User: What chemical problem does this site on a clostridial phage tail assembly protein pose for a nanobody?

Advisor: The site is mostly helical, with strands alongside, and mixes greasy side chains with lysines and polar groups. A binder has to cover the former without leaving the latter short of partners. Every structure and binding effect here is computed, not measured, and may be mistaken.

User: I have both chains, numbered sequentially rather than by an antibody scheme.

Target: MAEVLKLSKPLKIFGANEDIELSELPYDFENMTAKDKINVGKKMKAAGIPTIMEEMDSDYHFYLFAEAVCVADRSISTDDVLRISAKDAQKASNLARSFFFFSLGELSQMMQ

Starting nanobody: EVQLVESGGGLVQAGGSLRLSCVASGIIDDNSFMAWYRQPPGNERDWVATILLGRTEYADSVKGRFTVSRDNAKNTLYLQMNSLEPEDTATYYCWDLNDKIWGQGTLVTVSS

The binder's Leu53, in CDR2, grazes target Glu3, Tyr27 and Leu95. Would L53A make a stronger or a weaker candidate?

Advisor: Stronger, the predictions suggest, so it becomes the current lead. Alanine only brushes Glu3. The contacts do not explain the gain, though the leucine may be bulk the interface has little use for.

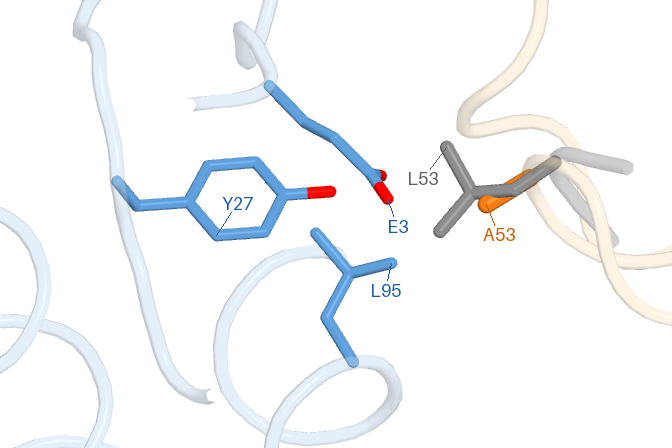
L53A beside target Glu3, Tyr27 and Leu95, with the old side chain gray, the new one orange and target residues blue. Dashes in these pictures mark polar contacts in a single prediction; the text follows the consensus of the predictions, so the two can differ.

User: In CDR2, Thr50 hydrogen-bonds to target Ser108 and Glu57 to the backbone of Leu104 and Gly105; both lean on Leu104. Will T50R/E57N let the binder engage more strongly?

Advisor: No, far less strongly in the prediction, with no reliable bound arrangement. Arginine may crowd the helix, or asparagine may fall short of its backbone; this mutant cannot separate the two.

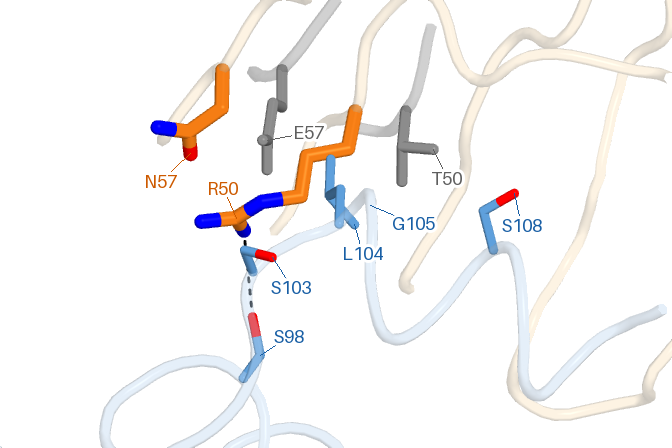
T50R/E57N with target Ser98, Ser103, Leu104, Gly105 and Ser108.

User: Ser32 in CDR1 skims target Lys91, and Leu52 in CDR2 rests on target Leu95 and Leu104. Does S32D/L52F leave affinity intact?

Advisor: Predicted affinity actually rises, and both mutations join the current lead. Asp32 forms a salt bridge with Lys91, while Phe52 keeps both leucines and also covers target Asn94 and Ser98. Charge pairing and broader packing could each contribute.

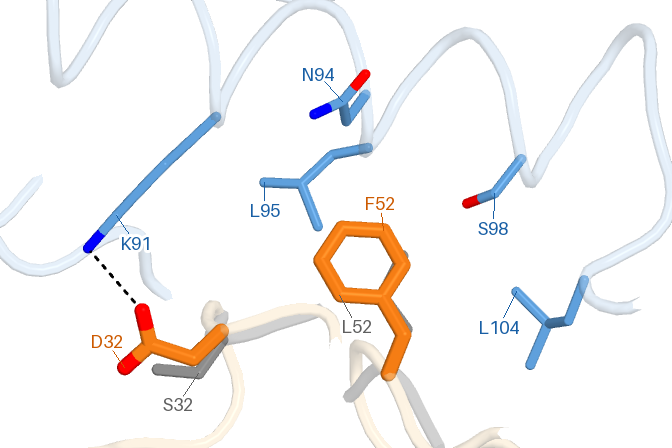
S32D/L52F with target Lys91, Asn94, Leu95, Ser98 and Leu104.

User: Asn31 in CDR1 hydrogen-bonds to the backbone of target Val4 and Lys6 and lies against Leu5. Does N31W send binding up, down or nowhere?

Advisor: Down, and steeply, as modelled. Tryptophan finds no lasting contact, and the binder's Phe33, Tyr37 and Trp47 lose contacts with target Ser108. The large ring probably cannot fit against the strand and shifts the binder.

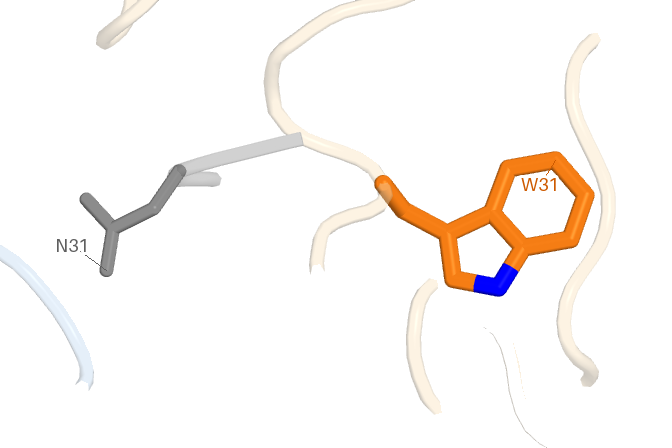
N31W, with the previous binder overlaid on the new pose and no target residue near enough to draw.

User: Asp32 pairs with target Lys91. If the current lead acquires D32G, which way would binding move?

Advisor: Sharply downward is the prediction. Glycine makes no stable contact, and the binder's Trp47 loses its hydrogen bond to target Ser108. This suggests the salt bridge matters, although glycine may also loosen the loop.

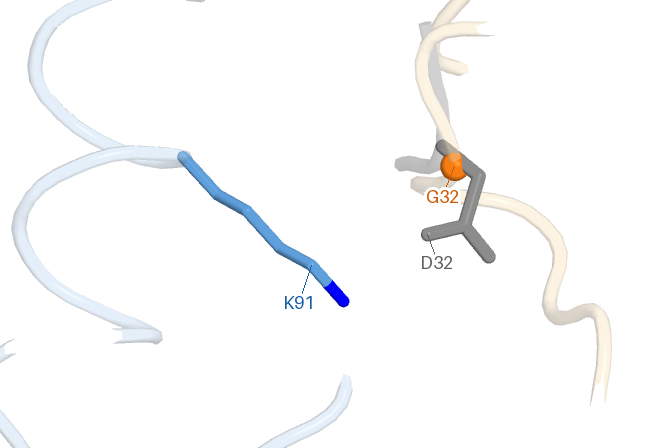
D32G beside target Lys91.

User: Ala53 lightly touches target Glu3, Tyr27 and Leu95. Is A53G a stronger or a weaker candidate?

Advisor: Much weaker, by prediction. The same light touches remain, so local contacts do not explain it, though the binder's Asp99 loses its salt bridge to target Lys87. Perhaps alanine's methyl group restrains CDR2 without leucine's bulk.

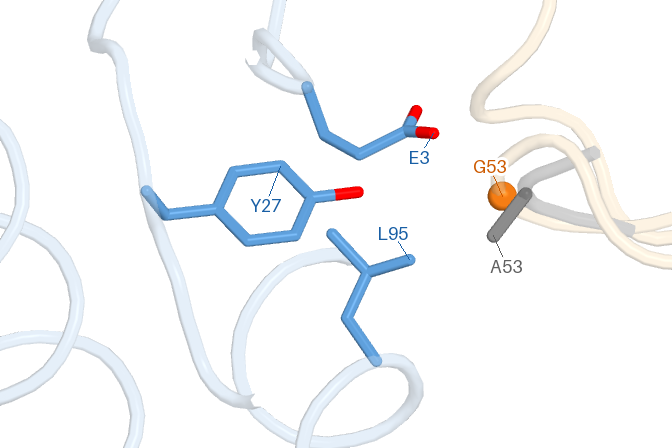
A53G with target Glu3, Tyr27 and Leu95.

User: Phe33 in CDR1 sits on target Leu107 and Ser108, and Leu97 in CDR3 on target Met111. Will F33I/L97R strengthen engagement?

Advisor: No, the expected binding is far weaker. Ile33 meets Asn94 and Leu107, Arg97 bonds to the backbone of Leu107, and the binder's framework Tyr37 stops packing against target Ser108 and Gln112. Either the lost ring or the added charge could be responsible.

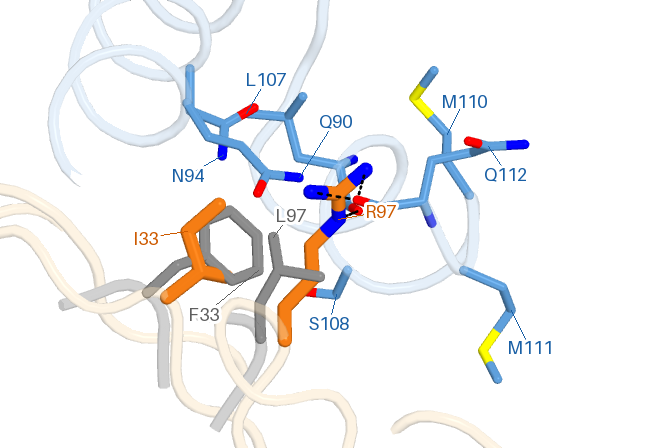
F33I/L97R with target Gln90, Asn94, Leu107, Ser108, Met110, Met111 and Gln112.

User: Thr56 in CDR2 just reaches target Leu104. Does affinity survive T56S?

Advisor: Yes, computed affinity is about the same, and the lead stays unchanged. Serine makes the same faint contact, so threonine's methyl group seems dispensable.

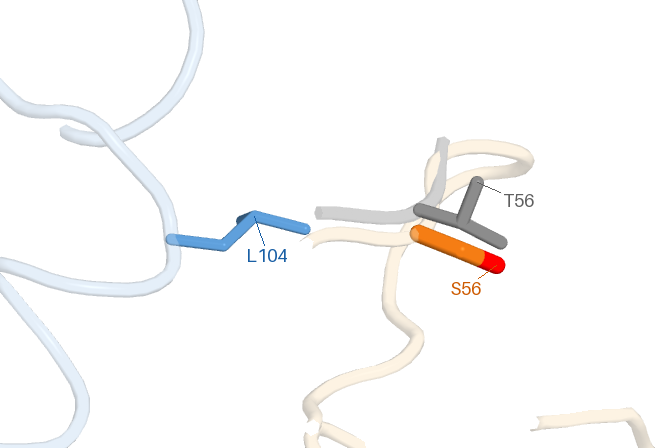
T56S beside target Leu104.

User: Back to Asn31, which holds the target strand from Val4 to Lys6. Up, down or flat for N31I?

Advisor: Far down, the prediction says. Isoleucine has no persistent contact, and the same Ser108 contacts vanish as with tryptophan. A greasy side chain is probably a poor partner for exposed backbone groups.

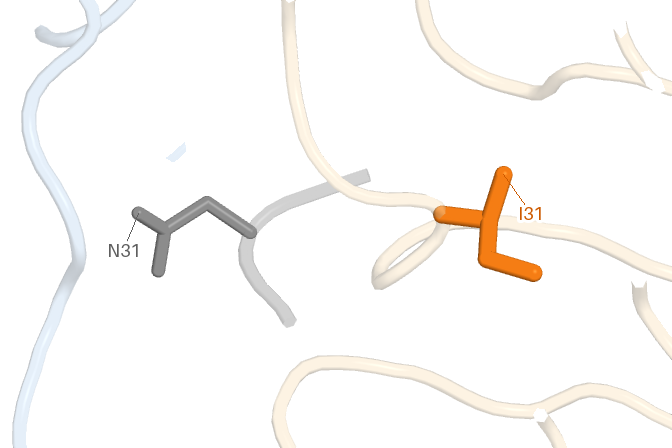
N31I, with the previous binder overlaid on the new pose and no target residue within drawing range.

User: Asn98 in CDR3 lies against target Lys91. Where would N98Q take binding?

Advisor: Probably nowhere; predicted binding stays flat, and the lead keeps asparagine. Glutamine retains Lys91 and adds hydrogen bonds to target Gln90 and the backbone of Lys87. Such bonds may merely replace ones to water.

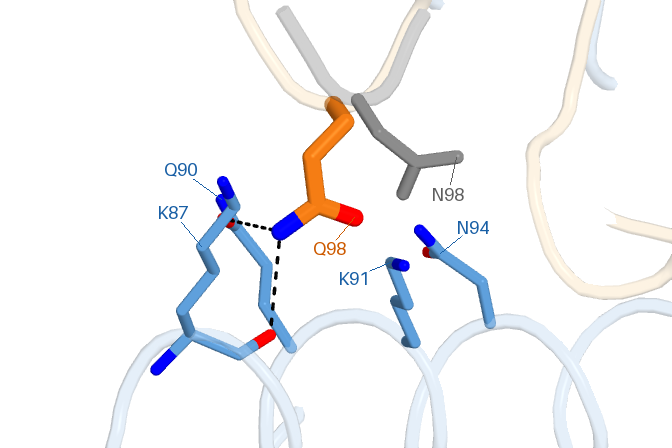
N98Q with target Lys87, Gln90, Lys91 and Asn94.

User: Asp99 in CDR3 forms a salt bridge with target Lys87. Would D99E be stronger or weaker?

Advisor: Neither; it is modelled as roughly equivalent and is not carried forward. Glutamate keeps the bridge, presumably because the flexible lysine accommodates either length.

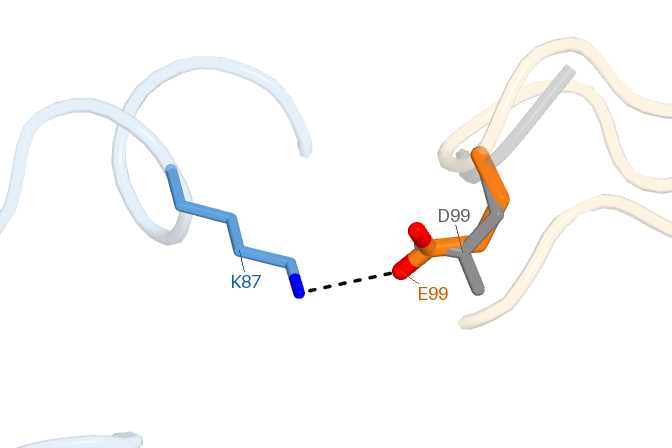
D99E beside target Lys87.

User: Thr50 bonds to target Ser108, and Glu57 to the backbone of Leu104 and Gly105. Will T50P/E57K tighten the grip?

Advisor: No, predicted binding is much weaker, and no convincing complex emerges. Proline lacks the hydroxyl and may distort its strand, while lysine cannot accept hydrogen bonds from backbone NH groups. Either could suffice.

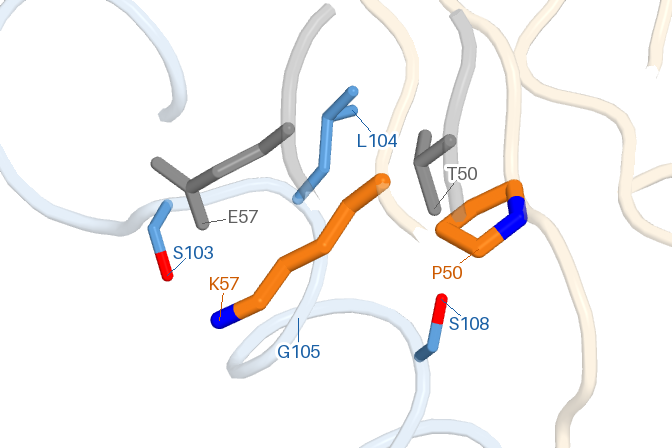
T50P/E57K with target Ser103, Leu104, Gly105 and Ser108.

User: Does T50R alone, replacing the threonine against target Leu104 and Ser108, preserve affinity?

Advisor: No, predicted affinity drops heavily, again without a trustworthy pose. This mutation is therefore enough by itself, probably because the spot has little room. The importance of Glu57 remains unresolved.

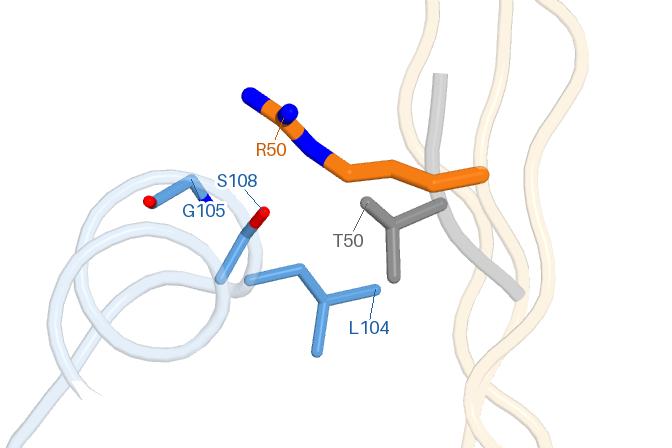
T50R with target Leu104, Gly105 and Ser108.

User: Leu97 contacts target Met111, and Asp99 pairs with target Lys87. Is L97S/D99Y up, down or flat?

Advisor: Down by a wide margin, as computed. Ser97 only grazes Asn94 and Met111, and Tyr99 only brushes Lys87. The binder's Asp29 gains a bridge to target Lys91, apparently too little to offset the lost packing and charge pair. Neither mutation can be singled out.

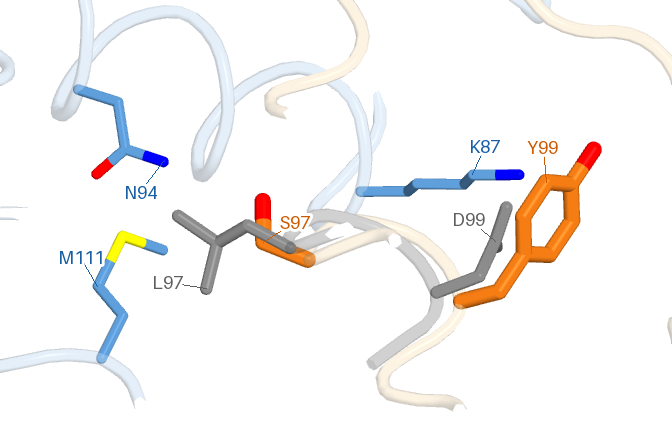
L97S/D99Y with target Lys87, Asn94 and Met111.

User: Suppose the current lead takes L97Q, changing the leucine on target Met111. Which way does binding go?

Advisor: Upward, according to the prediction, making this the current lead. Glutamine still packs against Met111 and adds a hydrogen bond to target Asn94, while the binder's Phe33 also reaches Met111. Its methylenes and amide seem to suit this partly greasy, partly polar spot.

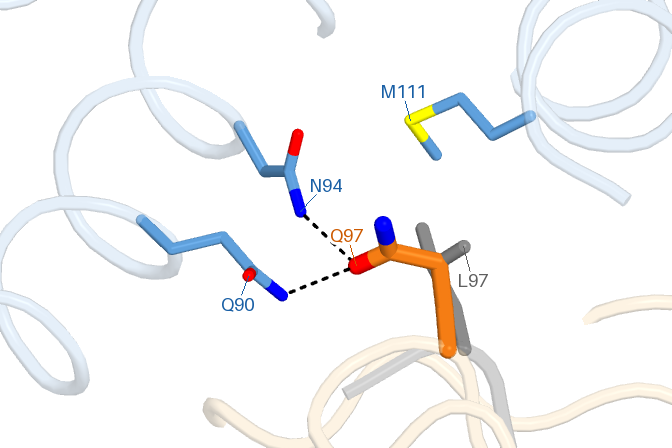
L97Q with target Gln90, Asn94 and Met111.

User: Asn31 still bonds to the backbone of target Val4 and Lys6. Is N31T a stronger or a weaker candidate?

Advisor: Neither; its predicted binding is similar, so Asn31 stays. Threonine nestles against target Leu5 and Leu95 without those backbone bonds, and the binder's Gln97 loses its bond to Asn94. Those particular bonds thus look replaceable; being small and polar may be what sets asparagine and threonine apart from tryptophan and isoleucine.

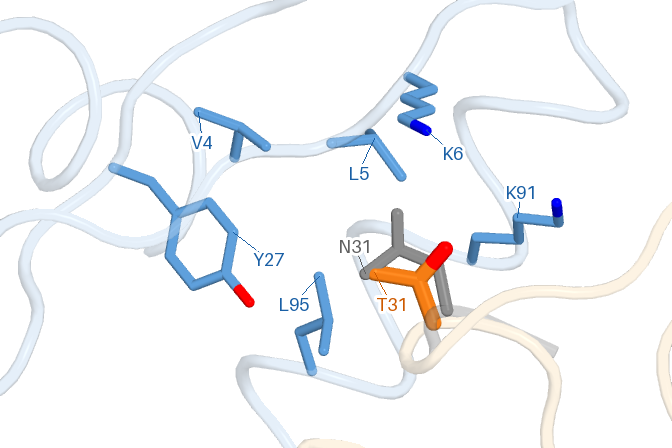
N31T with target Val4, Leu5, Lys6, Tyr27, Lys91 and Leu95.

User: Which design ranks best overall?

Advisor: S32D/L52F/L53A/L97Q, which is predicted to bind far better than the starting nanobody, with a confidently modelled interface.

Final sequence: EVQLVESGGGLVQAGGSLRLSCVASGIIDDNDFMAWYRQPPGNERDWVATIFAGRTEYADSVKGRFTVSRDNAKNTLYLQMNSLEPEDTATYYCWDQNDKIWGQGTLVTVSS

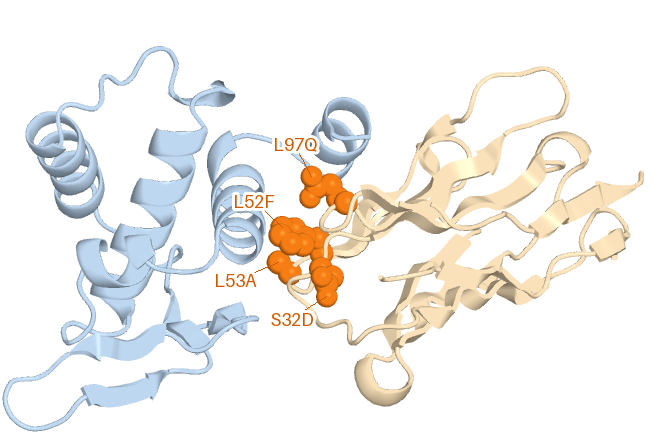
The whole final complex, with the target pale blue, the binder pale orange and side chains that differ from the start as orange spheres.

User: What does this target want from a binder?

Advisor: The predictions favor acids at binder positions 32 and 99, facing target Lys91 and Lys87; aspartate or glutamate serves at 99. They favor a small polar residue at 31, alanine at 53, and glutamine at 97, spanning target Asn94 and Met111.

The binder's Thr50 sits at the center, against target Leu104 and Ser108. Its aromatic Phe33, Tyr37, Trp47, Phe52 and Trp95 cover the helical surface, while Arg55 and Glu57 supply hydrogen bonds, though none of these seven is tested alone. Positions 56 and 98 tolerate conservative swaps.

The predictions argue against bulky or greasy residues at 31, glycine at 32 or 53, and arginine at 50, along with the pairs T50P/E57K, F33I/L97R and L97S/D99Y.